# Minibinder variants against a Bacillales acetyltransferase

Target, an acetyltransferase from Bacillales: MNNLFTIDCGDILLREFRIEDADAIYELTSQPEVYFFLPDWRSTKEQRLNWVTNYEIPDNKKFLLAVPNISGANYLKLGIILKETGEFIGFCNTGIKEELSEPNREVVYAISKQYSSRGYTTKAVKGLIKYLFENTEVELLNTVVLPHNLGSNKVIQKCGFRINGEIEIEDQTHYHYTLNKEDWKGKNNH

Starting binder: MTEVERVKLMNTDSVYKSLRAEIKKMGSKEEAIAFLQQVEKEASDVERVARAARKLIKRVEKQ

This is the structural model for those sequences.
């Protein structure tokens, strides 16, 4: 059995991408509810297989080898897996948001429409936040969200992020959310 | 294979990184912007590449 990196989040699991996930990622990112807000994830099946195989899997391994010192690392892309069925229902990633001033470590997430509004995304993002703050040098996490992306705004607020201004990306105003490690620790110690 | 054809095969994260590395080799802000404008033009049919070029143009202009 392959020992893929995982984060246990209760009824869901975060797990490294594997080649067999390419079709599920393709189907997920072909949903309008996903690609409308994350257009760079839209692909053909051939593109998705190529990107998973030749970029995302190797780059996930580079990230994990760099832990705890991820300042030079790019991204970690994890699938959200429903434990009950084994189904790939979304993704939950960290990366670098180049449009933001440093420190610009970002979290990005998407969930299948079928599984939205059930608390799964919130559990996934909380699990990734905990992993990053406890296992890396990260002191600040960022998310940018279009104001009309109501689901994403609810998720990030439930994860304890606060609005820290706005940023223009491709001529659209985005809310800029942040969460610092000290505030995260304070909330978890209640 | 041209630079544009090469980056069209990459995922978005790798496109941005590749283009940023290329402009670091250039001797001026004006050279970097001209290169990125050409990438944007040649990649008009692949929005993720055109977008990466536009993002870098804005970054270079603010330097």
């Amino acid at each position: 059995m392959n020992n893929l990196f995982t984060i246990d989040c209760g009824d869901i699991l975060l797990r490294e991408f594997r080649i067999e996930d390419a079709d599920a990622i393709y189907e997920l990112t072909s949903q309008p509810e996903v690609y409308f807000f994350l257009p760079d994830w839209r692909s053909t099946k051939e593109q998705r297989l190529n990107w998973v195989t030749n970029y995302e899997i190797p780059d996930n391994k580079k990230f994990l080898l760099a832990v705890p010192n991820i300042s030079g690392a790019n991204y970690l892309k994890l699938g959200i897996i429903l434990k009950e069925t084994g189904e790939f229902i979304g993704f939950c990633n960290t990366g670098i948001k180049e449009e933001l001033s440093e420190p610009n470590r970002e979290v990005v997430y998407a969930i299948s429409k079928q599984y939205s509004s059930r608390g799964y995304t919130t559990k996934a993002v909380k699990g990734l936040i905990k992993y990053l703050f406890e296992n890396t040098e990260v002191e600040l996490l960022n998310t940018v969200v279009l104001p009309h992306n109501l689901g994403s705004n609810k998720v990030i607020q439930k994860c304890g992020f606060r609005i820290n201004g706005e940023i223009e990306i491709e001529d659209q105003t985005h809310y800029h959310y942040t969460l610092n490690k000290e505030d995260w620790k304070g909330k978890n110690n209640h | 294979m041209t630079e544009v054809e090469r980056v069209k095969l990459m995922n978005t994260d790798s496109v941005y990184k590749s283009l940023r590395a290329e402009i670091k080799k250039m001797g001026s802000k004006e050279e970097a912007i001209a290169f990125l404008q050409q990438v944007e033009k040649e990649a008009s049919d692949v929005e993720r590449v055109a977008r990466a070029a536009r993002k870098l143009i804005k970054r270079v202009e603010k330097q």

All structures and effects on binding described here were computed by a prediction model, not measured.

## 1. E3L

E3L, in helix 1, raised predicted affinity sharply, and this variant replaced the starting binder as the template. Neither glutamate nor leucine made a consistent contact with the target, so the interface did not explain the gain. Leucine may have stabilized the binder's own fold.

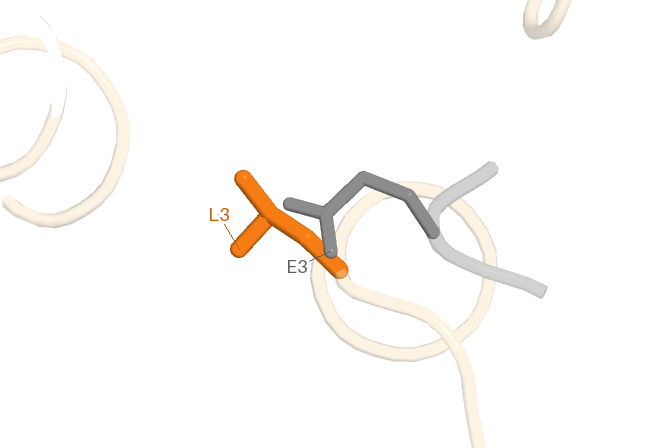
E3L, with the old side chain in gray and the new in orange; target residues are blue in close-ups, but none is near enough to appear here. Each close-up shows one of several predicted models, with close polar atoms joined by dashes; only those that persist from model to model count as bonds in the text.

## 2. Y16N

In helix 2, Y16N was predicted to be neutral and was not kept. Asparagine lay against target E98 as tyrosine had, and binder L56 also came to rest on that glutamate. The aromatic ring appeared dispensable.

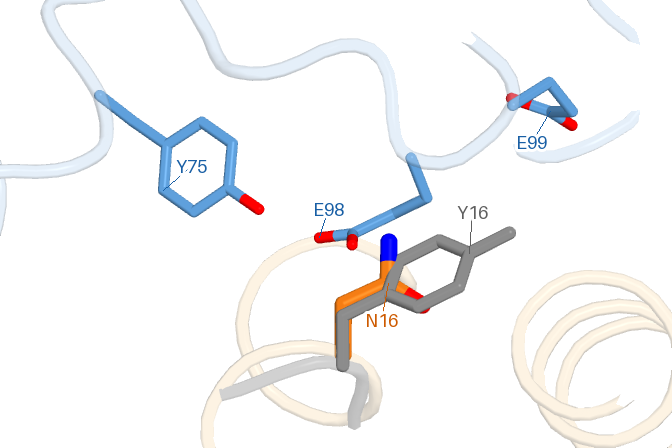
Y16N beside target Y75, E98 and E99.

## 3. N11Q

With N11Q, in the loop after helix 1, computed binding dropped steeply. In the template, N11 sat against target W51 and hydrogen-bonded to target E56, whereas the variant could not be placed reliably on the target. Glutamine has the same amide on a longer side chain, which suggested there was little room to spare.

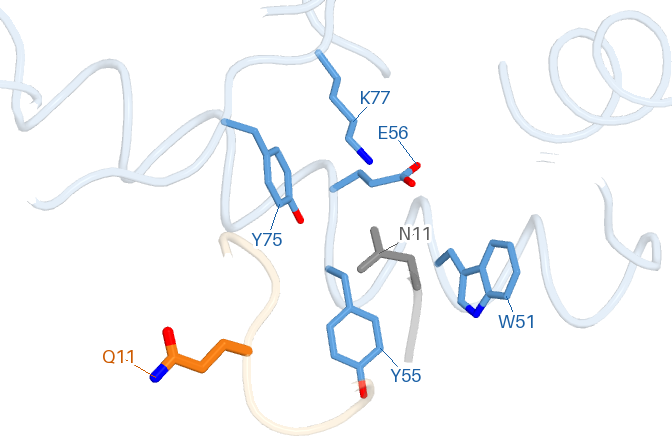
N11Q laid onto the template's pose, with target W51, Y55, E56, Y75 and K77.

## 4. L56K

L56K, in helix 4, made the binder far less likely to bind, by the model. The leucine had only grazed target E98, too little to account for the result, and the variant had no dependable binding position. A charge here may have disturbed packing between the binder's helices.

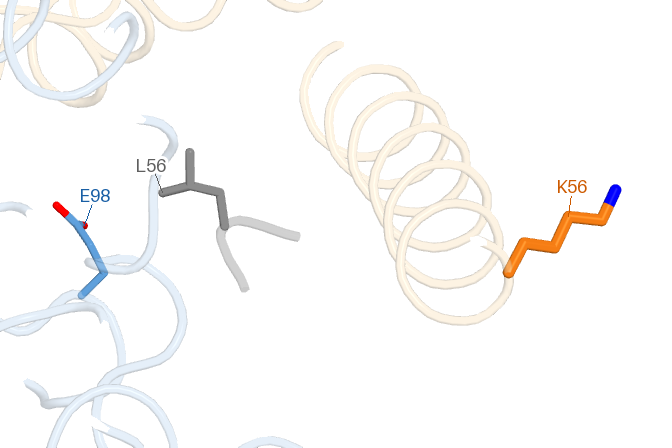
L56K superimposed on the template's pose, with target E98.

## 5. L9S

Predicted affinity fell with L9S, at the end of helix 1. Both residues made backbone hydrogen bonds to target N50 and W51, leaving the decline unexplained by contacts. Serine, being smaller and a poorer helix former, may have held that backbone less firmly.

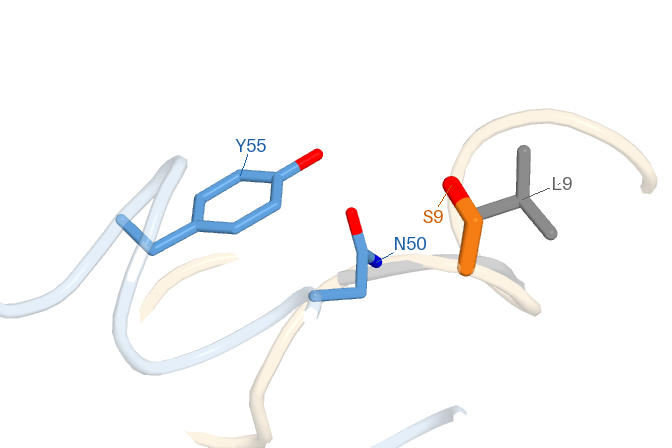
L9S near target N50 and Y55.

## 6. K17R

The helix 2 change K17R was predicted to be deleterious. Arginine retained the salt bridge to target D59, touched target N74 and no longer had the positive charge of target K62 close by. These seemingly favorable contacts offered no reason for the loss, and the template kept lysine.

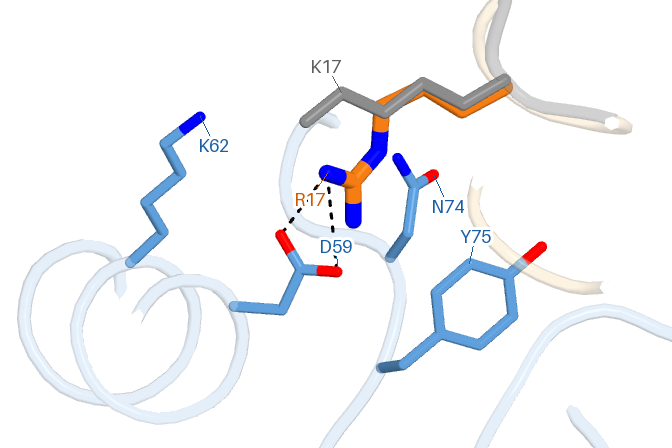
K17R among target D59, K62, N74 and Y75.

## 7. Y16F

Y16F left computed binding about level, and the template stood. Phenylalanine still leaned on target E98 from helix 2, while binder K55 was no longer near the like-charged target K97. The tyrosine hydroxyl seemed to add little.

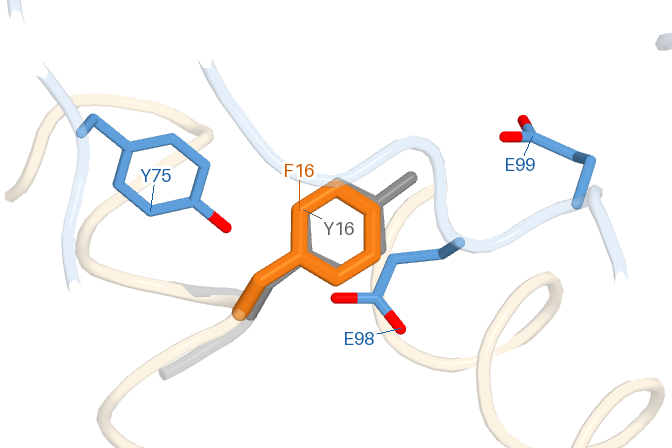
Y16F with target Y75, E98 and E99.

## 8. D13L

The modelled interface deteriorated badly with D13L, early in helix 2. Leucine preserved the contact with target Y75 but could not replace the salt bridge to target K77, the likeliest cause of the decline. Farther away, binder R20 lost its packing against target E98, and binder K55 no longer lay against target E99 or close to target K97.

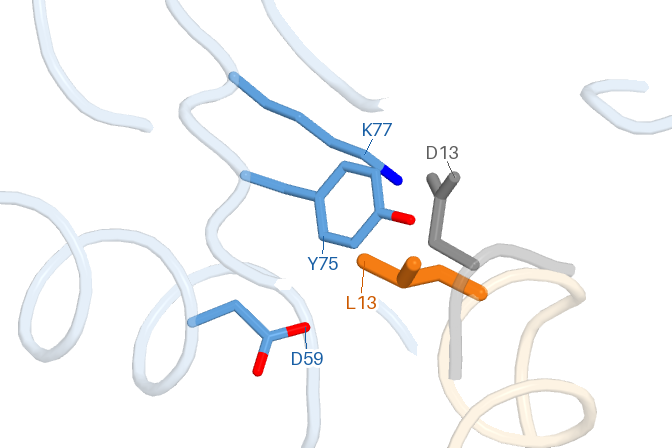
D13L alongside target D59, Y75 and K77.

## 9. R48H

R48H, in helix 4, had little effect on predicted affinity and was not carried forward. Like arginine, histidine rested against target W51, suggesting that either flat group suited the indole ring. Binder M10 gained a backbone hydrogen bond to that tryptophan, and binder K55 gained a salt bridge to target D40 while losing its packing against target E99.

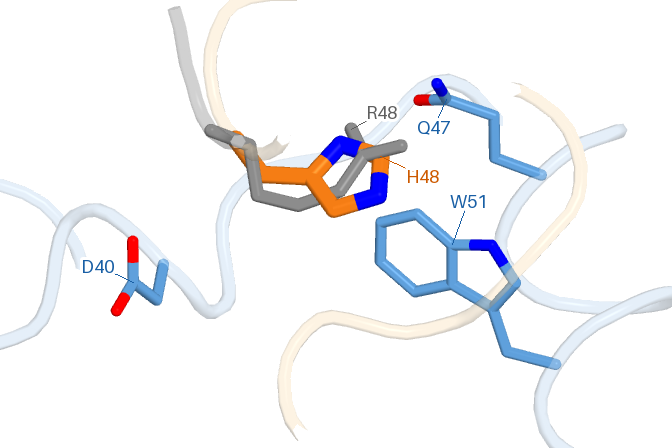
R48H with target D40, Q47 and W51.

## 10. S14Y

S14Y, in helix 2, was predicted to be strongly deleterious. Serine had sat against target Y55; tyrosine kept that contact and added packing and a hydrogen bond with target D59. The extra contacts did not explain the result, although the large ring may have crowded a site better suited to a small residue.

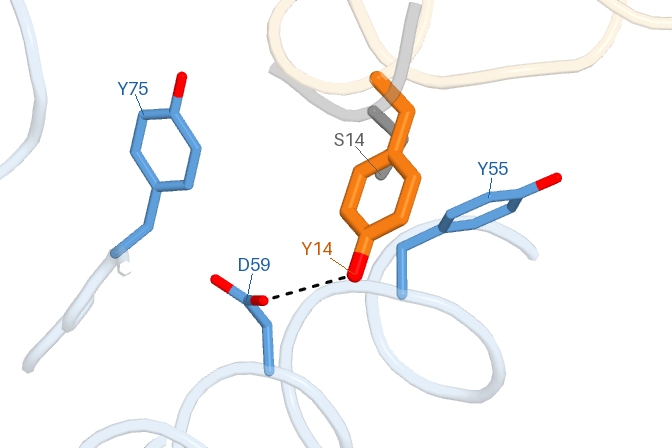
S14Y next to target Y55, D59 and Y75.

## 11. M10F

The loop change M10F sent computed binding far down. Methionine had nestled against target Y55, but with phenylalanine the model found no convincing arrangement of the complex. A rigid ring probably could not fit where the flexible chain had.

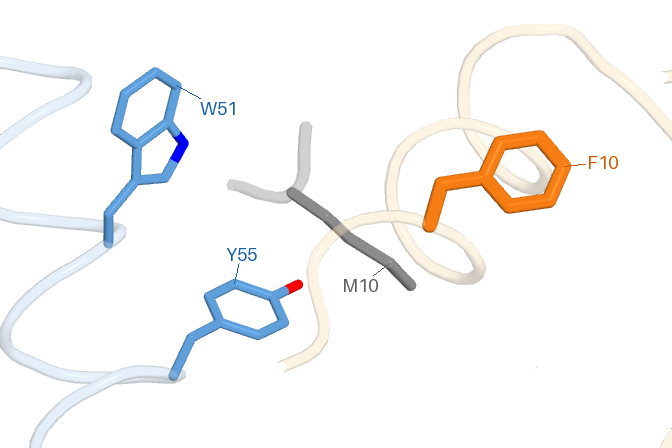
M10F overlaid on the template's pose, with target W51 and Y55.

## 12. M10L

Predicted affinity fell heavily with M10L. Leucine lost methionine's contact with target Y55, and the binder shifted. Binder L9 gave up its backbone hydrogen bonds to target N50 and W51, and binder N11 stopped packing against W51, while new hydrogen bonds to those target residues formed from binder N11 and T12. Together with M10F, this implied that methionine's slender, unbranched shape mattered beyond its hydrophobicity.

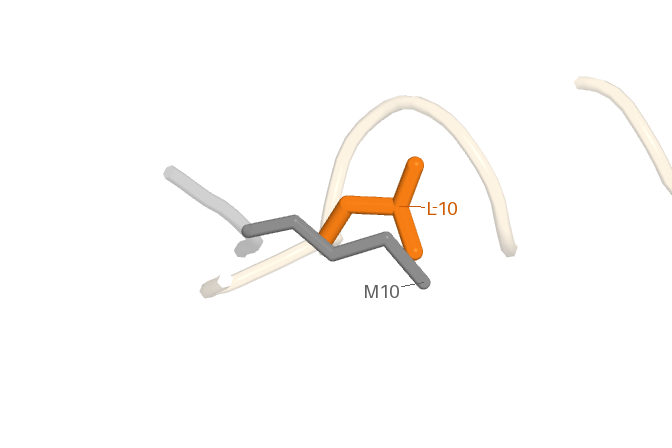
M10L, with the template laid onto the variant's pose and no target residue near enough to draw.

## 13. K55T

K55T, in helix 4, improved the modelled interface, and the variant became the template. Lysine had formed salt bridges with target E99 and E170 but also lay near target K97. Threonine tucked against target E98 and E99, and binder R59 gained a salt bridge to target E102. That new pair and relief of the repulsion may have outweighed the lost bridges.

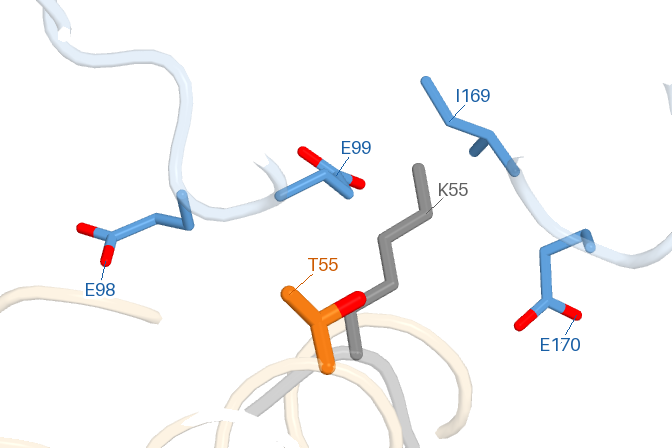
K55T among target E98, E99, I169 and E170.

## 14. Y16L

With Y16L the binder was about as likely to bind as the new template, by the model, so tyrosine stayed. Leucine maintained the helix 2 contact with target E98. Binder T55 added a hydrogen bond to target E99 and binder L56 settled against target E98, without evident benefit.

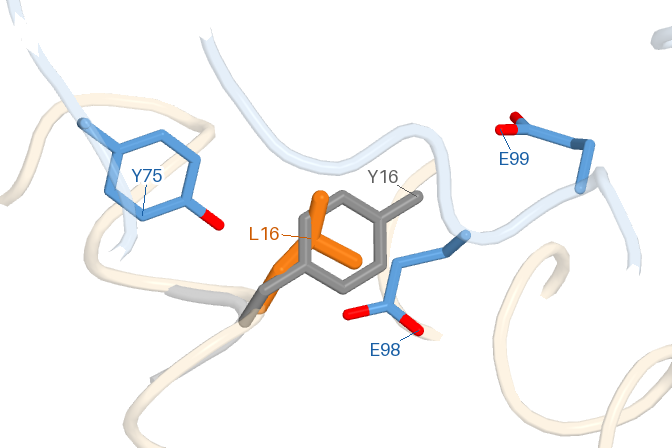
Y16L near target Y75, E98 and E99.

## 15. R20K

Computed binding held steady with R20K, in helix 2, and the change was not adopted. Lysine preserved the salt bridge with target E98 and also packed against it, so either positive side chain appeared to serve.

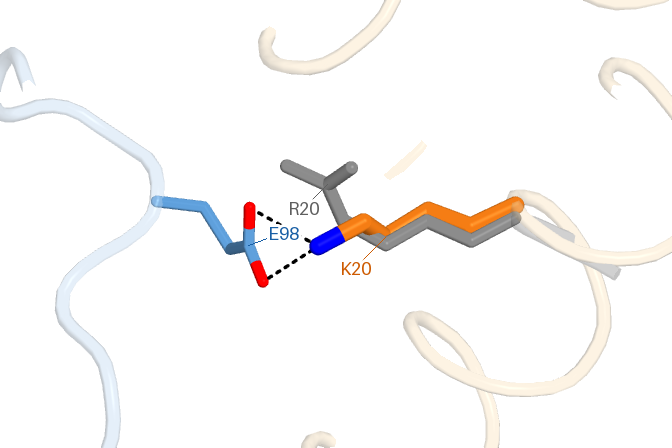
R20K and target E98.

## 16. N11D

N11D, in the loop, was predicted to be neutral, leaving the template unchanged. Aspartate remained against target W51, and the hydrogen bond to target E56 gave way to a close approach of like charges, perhaps offset by a new salt bridge to target K77. Set beside N11Q, this suggested that length mattered more here than charge.

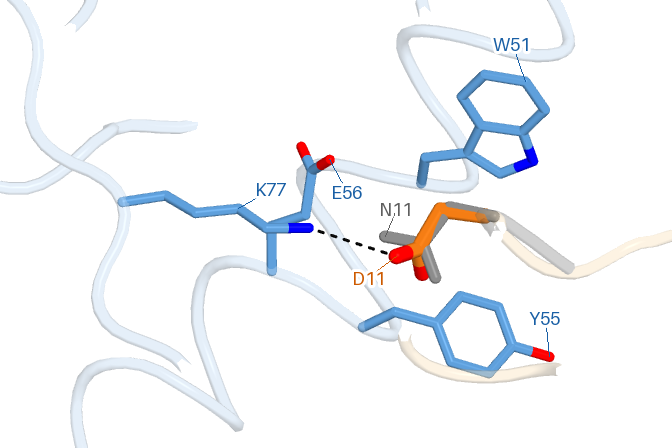
N11D with target W51, Y55, E56 and K77.

## What the predictions favor

The best design carried E3L and K55T, and its predicted affinity was far above that of the starting binder.

Final binder: MTLVERVKLMNTDSVYKSLRAEIKKMGSKEEAIAFLQQVEKEASDVERVARAARTLIKRVEKQ

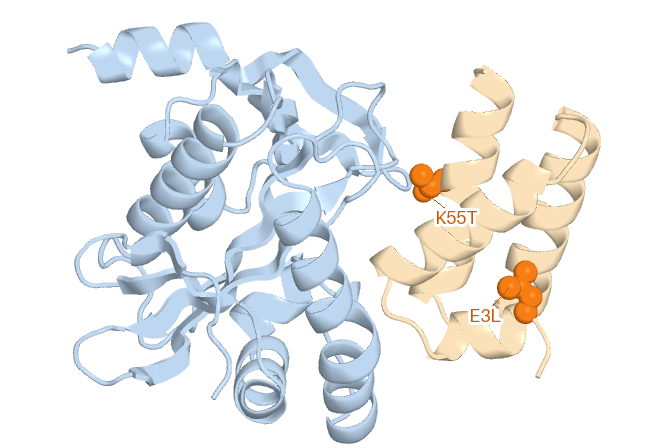
The final complex, with the target in pale blue, the binder in pale orange and the side chains changed by E3L and K55T as orange spheres.

Binder positions 9 to 14 formed the most sensitive stretch of the modelled interface, facing the target's aromatic W51, Y55 and Y75. The predictions favored leucine over serine at 9, methionine at 10, a short asparagine or aspartate at 11, aspartate at 13 to pair with target K77, and the small serine at 14. Binder T12 hydrogen-bonded to target D40 but was never varied.

Much of the remaining site was acidic. Lysine was preferred to arginine at binder position 17, opposite target D59, while either served at 20, opposite target E98. Binder R51, R54 and R59 supplied further salt bridges, untested by any change. Positive charge was not favored everywhere, since threonine outranked lysine at 55. Position 16 accepted tyrosine, phenylalanine, leucine or asparagine, and 48 accepted arginine or histidine.

The predictions argued against a longer side chain at 11, a bulky ring at 14, leucine or phenylalanine at 10, and a nonpolar replacement for the acid at 13. They also favored leucine over the charged residues seen at 3 and 56, where the benefit probably lay within the binder's own fold.